# Nanobody design notebook: the uL18 ribosomal protein from Silvanigrellales

The target is the large ribosomal subunit protein uL18 from Silvanigrellales.

Target sequence: MYRLINRKRIRQLRKMRFWRRRSSDLTKPRLCIFKSNRHIQAQVIDDVKGIVVACASSIEADMKSTGLRGKTMALKVGSLVAERAKNAGVSSVVFDRNGFTYHGRVQVLADSAREAGLQF

Starting nanobody, the first working design: QVQLVESGGRLVQTGGSLRLSCAASGDTSSIFAMGWFRQAPGKEREFVAAILWKTGNTYYADSVAGRFTISRDNAKNTVALQMNSLKPEDTAIYYCAAIVLGKGPSFTVYWGQGTQVTVSS

Computed backbone of the complex, before any changes:
Amino acid sequence: MYRLINRKRIRQLRKMRFWRRRSSDLTKPRLCIFKSNRHIQAQVIDDVKGIVVACASSIEADMKSTGLRGKTMALKVGSLVAERAKNAGVSSVVFDRNGFTYHGRVQVLADSAREAGLQF
Amino acid sequence: QVQLVESGGRLVQTGGSLRLSCAASGDTSSIFAMGWFRQAPGKEREFVAAILWKTGNTYYADSVAGRFTISRDNAKNTVALQMNSLKPEDTAIYYCAAIVLGKGPSFTVYWGQGTQVTVSS
């Protein structure tokens, strides 16, 4: 319990720091990460229009059927969200870690999206 | 189609080192990532390490981080797994894998036939 509470506070502070920096370029969509112990999702969000341009998630039926877990699932989610973003006309984004640290599954997802051609 | 051939598996003592190699041939232009998986007796196949083909970024399972290193050889169609500080629990058949992305969620994983690594106590 104590460790979980400290992590939520630290994550909230990182989220606030992101939004302070973001005010300089709101026209670029952001690649935003959502994760839990078992699942990971990425969204490309246009903050000016308030819409999700592209999304990929480990909970999609076709993704669940792969049997991929952990970092290998994050690799696939990252490549998929990049493909979907490019199909929607978005090739350049700002990476929003959503308060998570840049390592593990978050790092794999981001690097995979970049490998698939999304610029950030 | 991609063909993968592993080599280098053998018996080693605890604390020892071993280098596995995997050569890819065929339609290799579409490879997105290569990596290693392993399967111990009575267990499911598990991820060990991966390298992204274009950028060269590397990733490891927690159980091998700091001990194993994945790299590409100078011939771009070959990957290697340097395994240091080997433990008996590293005993498994090691499979090379190549990941080729299809459209949308689809992807293809090409597998090698496996190479046996045995770590004696």

Residues are numbered sequentially along each chain as shown, not by an antibody scheme. The structures and every effect on binding described here were computed by a structure prediction model; none was measured in a laboratory.

## Y59R

The first variant replaced the tyrosine at binder position 59, in CDR2, with arginine. Predicted affinity showed a plain loss, so Y59 stayed. In the working design, Y59 lay against V108 and D111 of the target and hydrogen-bonded to D111. The model could not place R59 reliably. Arginine's positive charge might have been expected to suit the acidic D111, so the contacts leave the cause of the loss open.

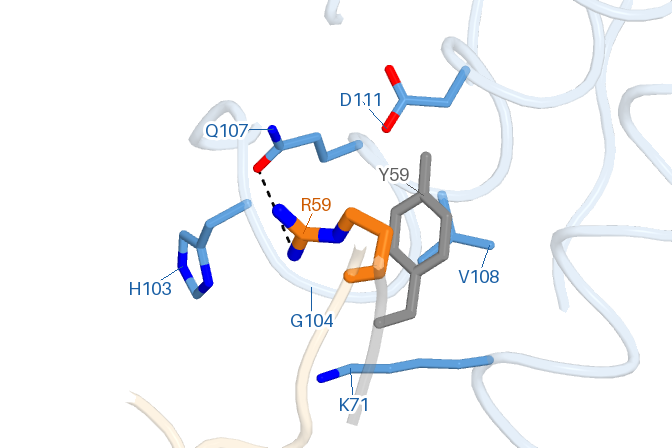
Close-up of Y59R with target residues K71, H103, G104, Q107, V108 and D111; the old side chain is gray, the new one orange and the target blue. Dashes in these pictures mark polar contacts in a single prediction; the description keeps to bonds found in a majority of the models.

## V109D

This variant changed V109, late in CDR3, to aspartate. The interface with the target after V109D was predicted to be plausibly more stable, a plain gain, and D109 was carried forward. V109 had made no lasting contact with the target, whereas D109 formed a salt bridge with the target's K76. The binder's F37 also came to rest on target L68, while G104 lost a backbone hydrogen bond to E83 and P105 lost its contact with L80. The likely reason for the gain is simple charge pairing: an acid was placed beside a lysine.

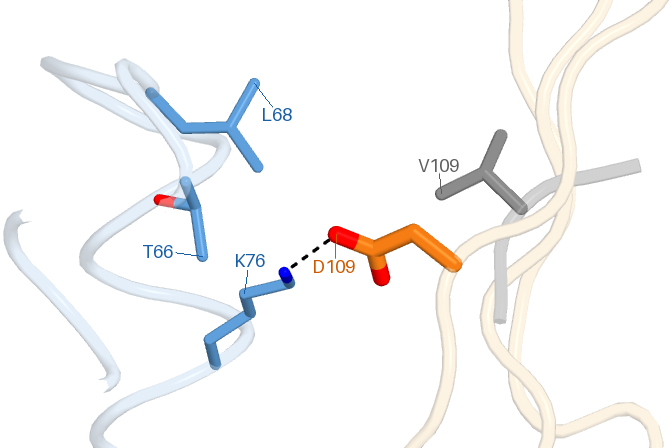
Close-up of V109D with target residues T66, L68 and K76.

## F32H + I99Y

Two changes were made together, F32H in CDR1 and I99Y in CDR3. Introducing the pair into the binder increased its predicted affinity for the target by a large margin, and both were kept. F32 had covered target residues L75, S79, S112, E115 and A116. H32 held all of these except L75 and added a hydrogen bond to S112. At position 99, isoleucine had touched only K76, while tyrosine reached L75, K76 and S79 and hydrogen-bonded to S79. Both new side chains are rings that can also hydrogen-bond, which probably suits a surface mixing nonpolar and polar groups. The pair was not separated, so neither change can claim the gain.

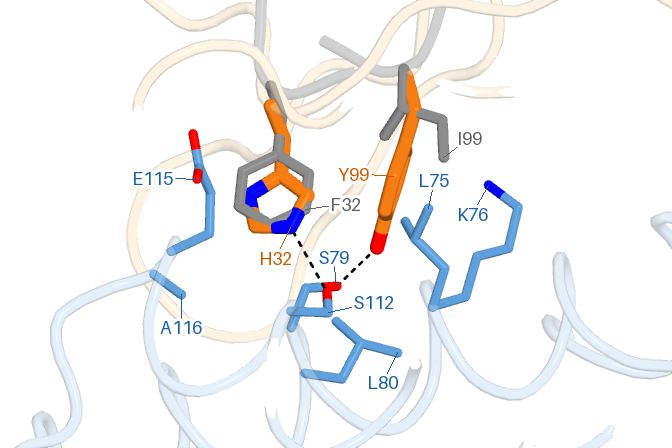
Close-up of F32H + I99Y with target residues L75, K76, S79, L80, S112, E115 and A116.

## G104A

Here the glycine at position 104, in CDR3, became alanine. Were G104A made, recognition of the target was predicted to continue about unaltered, and G104 was retained. The glycine had only grazed target residues E83 and N87; the alanine grazed E83 alone. Elsewhere, the binder's K54 side chain gained a hydrogen bond to the backbone of E115, and P105 left R84. One extra methyl group at a thinly engaged spot probably had little to act on.

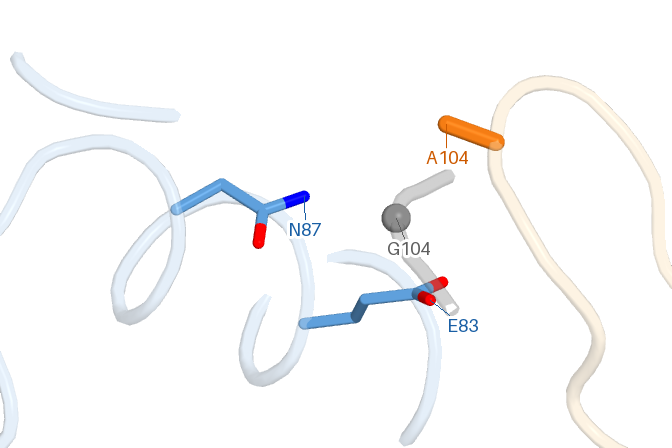
Close-up of G104A with target residues E83 and N87.

## L52Y + L101Y

This variant put tyrosine in place of two leucines, L52 in CDR2 and L101 in CDR3. With the working design as the baseline, the pair lowered predicted affinity for the target by a large margin, and both leucines stayed. Y52 kept the old contacts with target residues L75, D111 and E115, and added S112 and a hydrogen bond to the backbone of V108. Y101, however, left S79 and E83 for A116. The binder's A33 lost its contact with L75, and F37 came away from L68 and T72. The larger, more polar side chains may have disturbed nonpolar packing nearby, though the variant does not show which of them mattered.

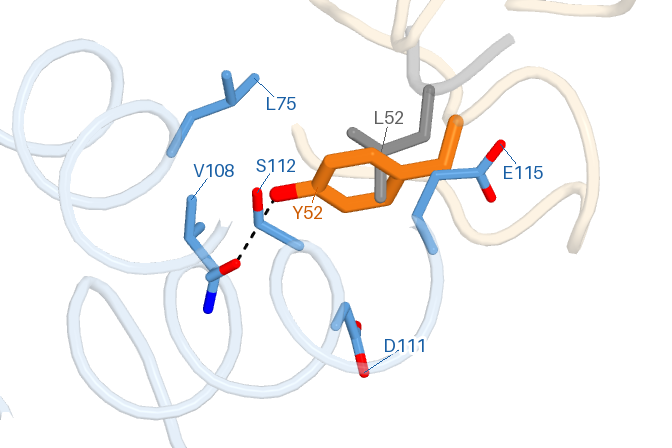
Close-up of L52Y with target residues L75, V108, D111, S112 and E115.

## Y59V + Y99M

Both tyrosines, Y59 in CDR2 and Y99 in CDR3, were exchanged for nonpolar side chains. The predicted effect on target engagement was comparable to the working design, which stayed as it was. V59 touched K71 and V108 of the target but gave up the hydrogen bond to D111. M99 kept only K76, losing L75 and S79. In partial exchange, the binder's N57 settled against D111, T55 against E115, and the binder's own D62 formed a salt bridge with target K71; F47 lost T72. The new contacts nearby may have offset the missing tyrosine hydrogen bonds.

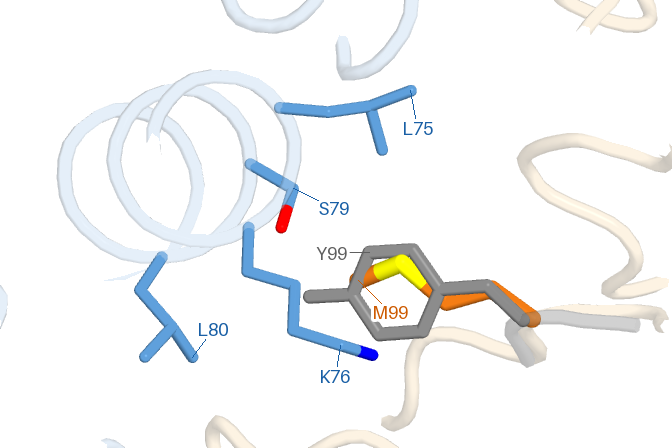
Close-up of Y99M with target residues L75, K76, S79 and L80.

## Y99Q + G104L + D109E

Three CDR3 positions changed at once: Y99, G104 and D109. Predicted affinity showed a large loss, and none of the changes was adopted. E109 preserved the salt bridge with target K76, as expected of another acid. Q99 kept only K76 from the tyrosine's contacts, and L104 lay against R84 and N87. The binder also lost A33 on L75, L101 on S79 and P105 on R84, despite new hydrogen bonds from K54 to the backbone of E115 and from the backbone of G102 to E83. Glutamine, polar and without a ring, is a plausible weak point at position 99, but the three changes were not tested apart.

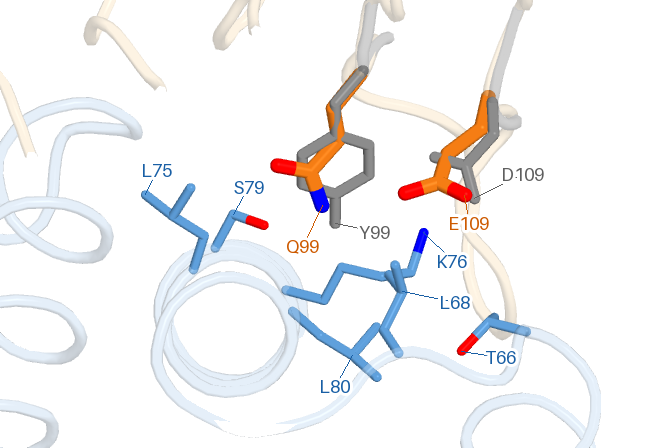
Close-up of Y99Q + D109E with target residues T66, L68, L75, K76, S79 and L80.

## H32N

A single change in CDR1 turned H32 into asparagine. The interface with the target after H32N was predicted to be plausibly far less stable, so H32 remained. N32 was well supplied with hydrogen bonds, to S79, to S112 and to the backbone of A116, but of the target residues the histidine had covered, it packed only against E115. Y99 lost its hydrogen bond to S79, P105 lost R84 and F107 lost M63, while L101 gained A116 and the backbone of G102 gained E83. The probable reason is the missing ring, whose surface the extra hydrogen bonds did not replace.

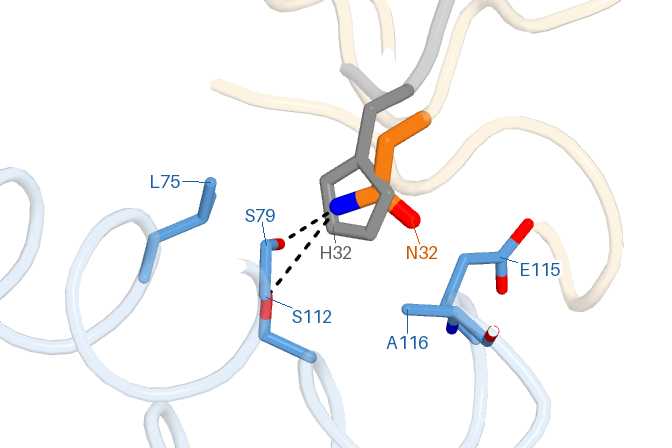
Close-up of H32N with target residues L75, S79, S112, E115 and A116.

## K54Y + D109Q

This variant combined K54Y in CDR2 with D109Q in CDR3. Introducing the pair into the binder decreased its predicted affinity for the target by a large margin, and K54 and D109 were retained. K54 had packed against target E115 and hydrogen-bonded to it through its backbone; D109 had held the salt bridge with K76. Neither replacement could be placed with confidence. Glutamine is neutral and cannot form that salt bridge, which may explain part of the loss, but the share due to K54Y is unknown.

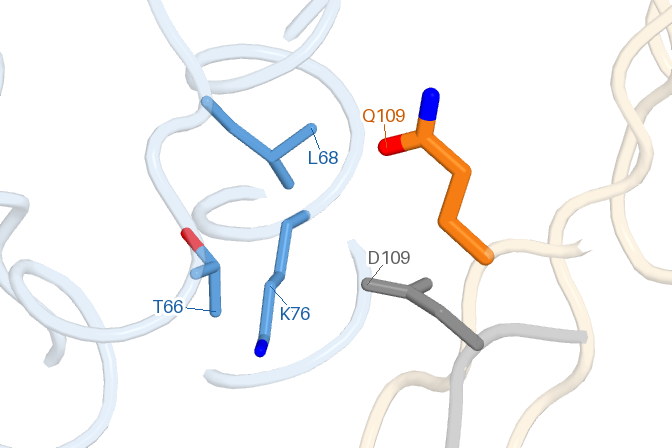
Close-up of D109Q with target residues T66, L68 and K76.

## Y59L + P105F + S106D

Three changes came together: Y59L in CDR2, with P105F and S106D in CDR3. Were they made, recognition of the target was predicted to continue about unaltered, so the working design stood. L59 lay against K71, L75 and V108 of the target but lost the hydrogen bond to D111. F105 kept R84 and added L80, while D106 found no lasting partner. N57 of the binder moved onto D111, and the binder's D62 paired with target K71. The added nonpolar contact may have balanced the lost hydrogen bond.

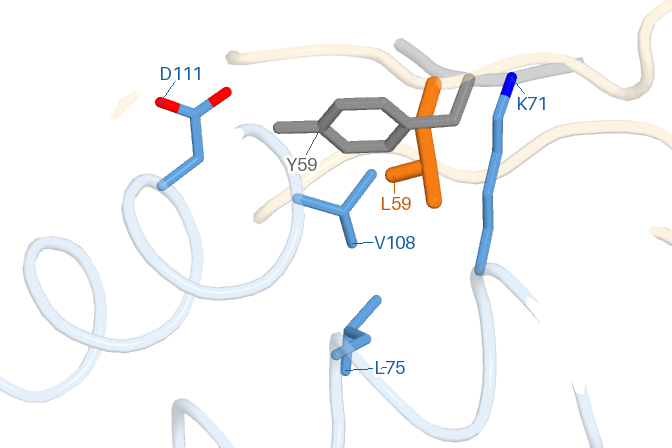
Close-up of Y59L with target residues K71, L75, V108 and D111.

## T55E + Y59S + Y99S

This variant changed T55 and Y59 in CDR2 and Y99 in CDR3. With the working design as the baseline, the set lowered predicted affinity for the target by a large margin, and all three original residues stayed. T55 had hydrogen-bonded to target E115 through both backbone and side chain, Y59 had engaged V108 and D111, and Y99 had covered L75, K76 and S79. None of the replacements had a reliable predicted position. Glutamate at 55 would bring a second negative charge towards E115, a likely handicap, although the two serines also gave up large side chains.

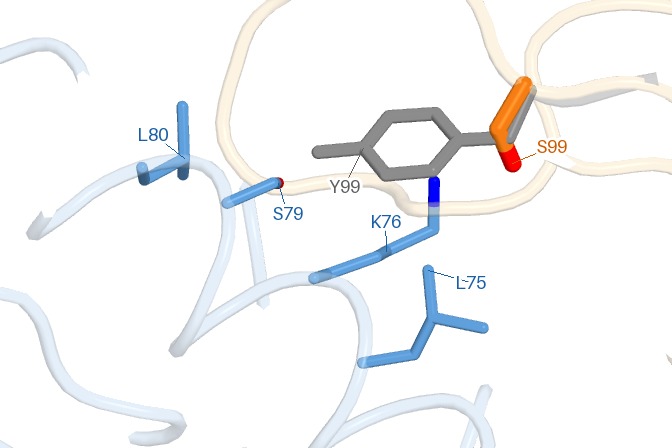
Close-up of Y99S, with the variant laid onto the earlier design's pose, and target residues L75, K76, S79 and L80.

## Y59R + Y99F + G102K

Arginine returned at position 59 in CDR2, now with Y99F and G102K in CDR3. The predicted effect on target engagement was a large reduction relative to the working design, which was left unchanged. This time R59 was placed, touching Q107 and V108 and forming a salt bridge with target D111. F99 shifted to T72, and K102 made no steady contact. F47 lost T72, N57 lost its hydrogen bond to D111 and F107 lost M63, while P105 gained E83. The salt bridge evidently did not rescue the set, and the contacts do not show which change did the harm.

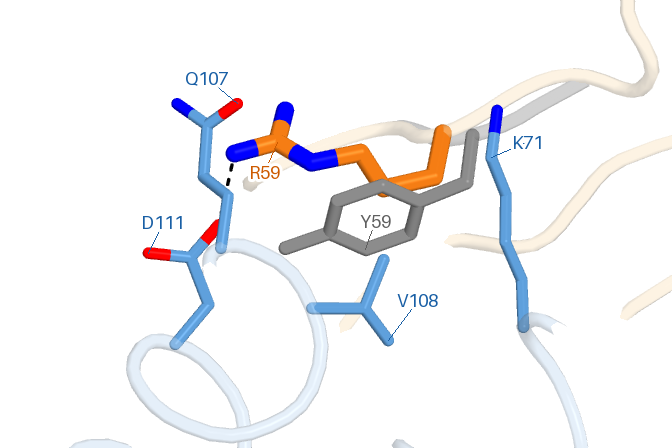
Close-up of Y59R with target residues K71, Q107, V108 and D111.

## Y99F

The same phenylalanine was then tried alone at position 99. Predicted affinity was at about parity, and Y99 was kept. F99 again moved to target T72, leaving L75, K76 and S79 and losing the hydrogen bond to S79. W111 of the binder gained L68, while F47 lost T72, P105 lost R84 and F107 lost T66. A large aromatic side chain seems able to serve here without tyrosine's hydroxyl. The change alone also does not account for the large loss seen in the preceding combination.

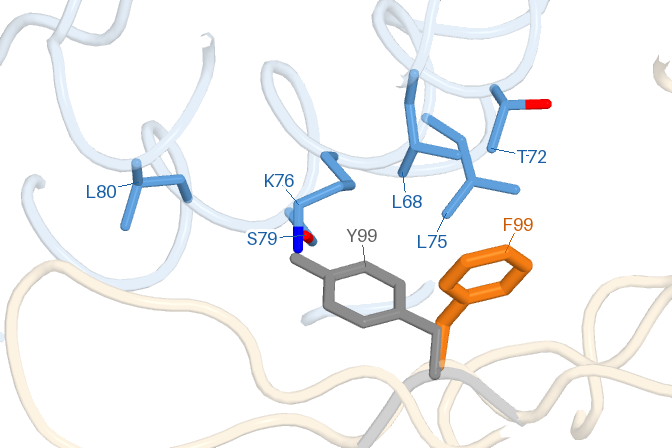
Close-up of Y99F with target residues L68, T72, L75, K76, S79 and L80.

## T55R + Y59H + P105G

This variant joined T55R and Y59H in CDR2 to P105G in CDR3. The interface with the target after these changes was predicted to be plausibly more stable, a plain gain, and all three were carried forward. R55 kept the backbone hydrogen bond to E115 and packed against E115 and R114, though it lost the threonine's side-chain hydrogen bond and sat near the like charge of R114. H59 kept V108 and the hydrogen bond to D111, and added Q107. G105 gave up R84 and only skimmed L80 and E83. The binder's D62 also paired with target K71. Attraction between R55 and E115 may have helped, but the gain belongs to the set.

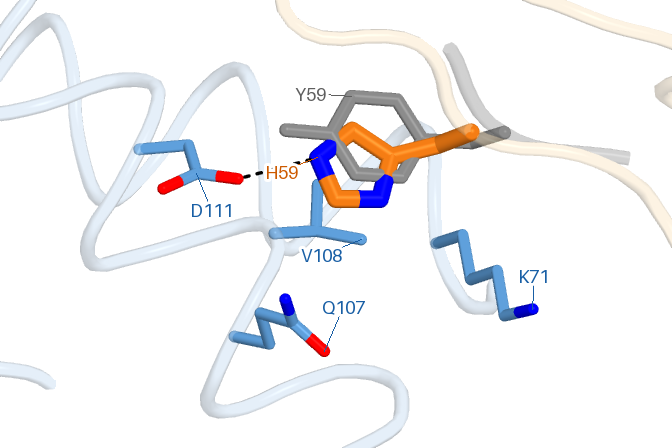
Close-up of Y59H with target residues K71, Q107, V108 and D111.

## H32N + A33W + W53Y

Two neighbours in CDR1, H32 and A33, changed together with W53 in CDR2. Introducing the set into the binder decreased its predicted affinity for the target by a large margin, and none was adopted. N32 kept only a hydrogen bond to S79. W33 retained L75 and added T72, and Y53 preserved the backbone hydrogen bond to E115. L52, however, lost L75 and S112, and Y99 lost L75. H32N had already been predicted harmful on its own, so it probably contributed here; the bulk of W33 may have added to the trouble.

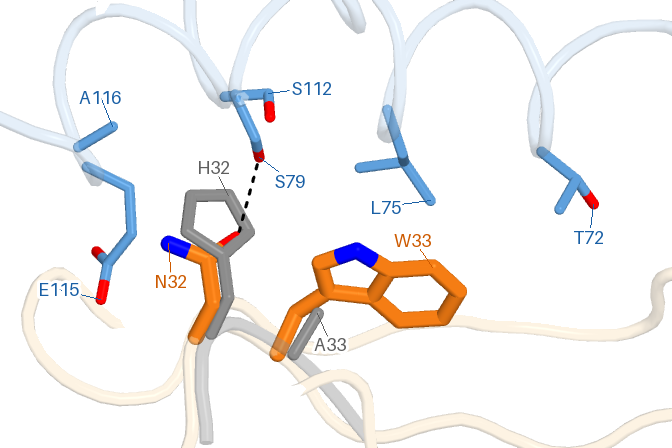
Close-up of H32N + A33W with target residues T72, L75, S79, S112, E115 and A116.

## Y99N

Position 99 in CDR3 was changed alone, from tyrosine to asparagine. Were Y99N made, recognition of the target was predicted to deteriorate plainly, so Y99 stayed. N99 only brushed L75 and K76 of the target and lost S79 altogether. F37 came off L68, and F107 lost D62 and M63 of the target while gaining K76; L101 gained E83. Asparagine is small and polar, and probably covers too little of this surface.

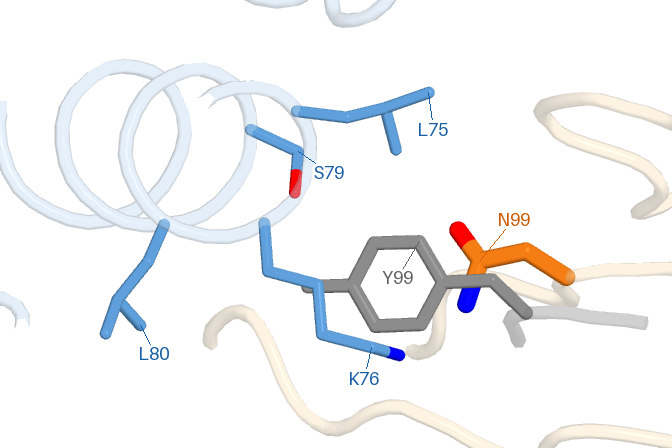
Close-up of Y99N with target residues L75, K76, S79 and L80.

## K54N

This variant changed K54, in CDR2, to asparagine. With the working design as the baseline, K54N kept predicted affinity for the target about level, and K54 was retained. N54 still packed against E115 and kept the backbone hydrogen bond to it, adding one from its side chain. W53 lost its own backbone hydrogen bond to E115. The new hydrogen bond may have made up for the lost positive charge.

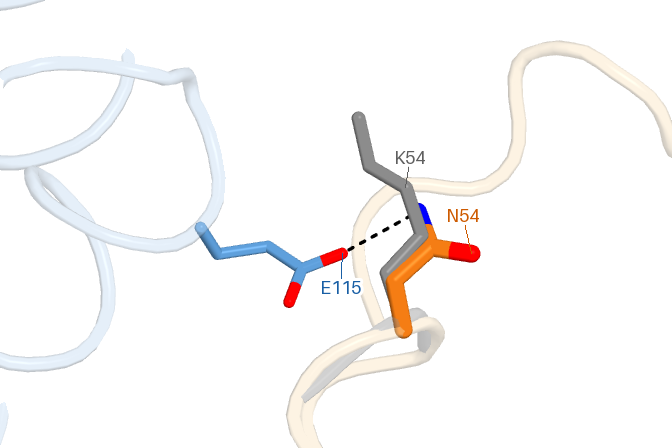
Close-up of K54N with target residue E115.

## Y99H + G104R

Two CDR3 changes were paired, Y99H and G104R. The predicted effect on target engagement was comparable to the working design, which was not replaced. H99 stayed against L75 and K76 of the target and hydrogen-bonded to both K76 and S79. R104 merely grazed N87, and the backbone of G105 gained a hydrogen bond to R84. Histidine, like tyrosine, is a ring that can hydrogen-bond, which probably explains why it was tolerated.

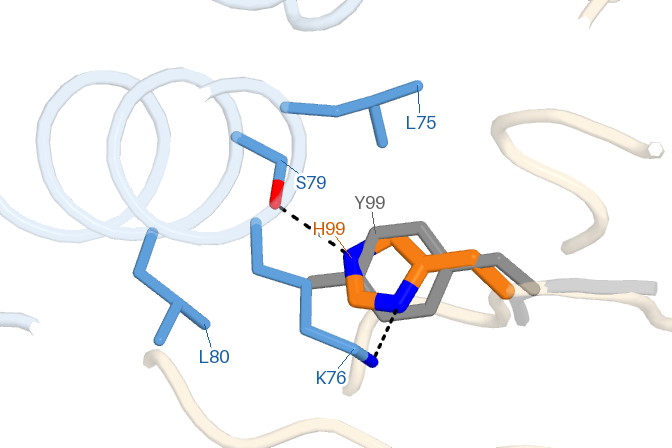
Close-up of Y99H with target residues L75, K76, S79 and L80.

## The final design

The best design overall was the one reached with T55R + Y59H + P105G, which also carries F32H, I99Y and V109D. Its predicted affinity was far better than that of the starting nanobody.

Final design: QVQLVESGGRLVQTGGSLRLSCAASGDTSSIHAMGWFRQAPGKEREFVAAILWKRGNTHYADSVAGRFTISRDNAKNTVALQMNSLKPEDTAIYYCAAYVLGKGGSFTDYWGQGTQVTVSS

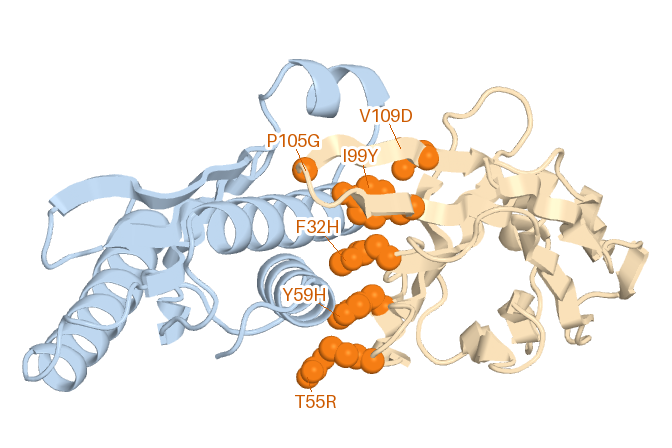
The whole final complex, with the target pale blue, the binder pale orange and the side chains that differ from the start shown as orange spheres.

## What this target wants from a binder

The predictions favor a binder that covers the target's L75, K76 and S79 with broad side chains and meets its charged residues with opposite charges. Position 99 sits at the centre of this. Tyrosine served well there, phenylalanine alone was about as good, and histidine and methionine held level in combinations. Asparagine alone was worse, and glutamine and serine appeared only in sets that lost heavily. Size matters more clearly here than any one hydrogen bond.

Position 32 favors histidine, which lies against S79, E115 and A116; asparagine was a poor substitute even with hydrogen bonds to spare. Position 109 favors an acid facing K76. Aspartate there brought a gain by itself, glutamate kept the salt bridge within a losing set, and neutral glutamine came with a large loss.

Around E115, position 55 appears to prefer arginine to glutamate, though both were tested only alongside other changes. Position 54 accepts lysine or asparagine. Position 59, near V108 and D111, is tolerant but not indifferent: histidine belonged to an improved set, and valine and leucine to level ones, while arginine lost on its own and again in company, even when it paired with D111. A matching charge is therefore no guarantee.

Leucines 52 and 101 and alanine 33 are best left alone on present evidence, since the sets that enlarged them were predicted to bind far less well. Position 104, at the edge near E83 and N87, gave little return: alanine alone changed almost nothing. The changes to avoid are small polar side chains at 32 and 99, loss of the acid at 109, and added bulk beside packing that already works.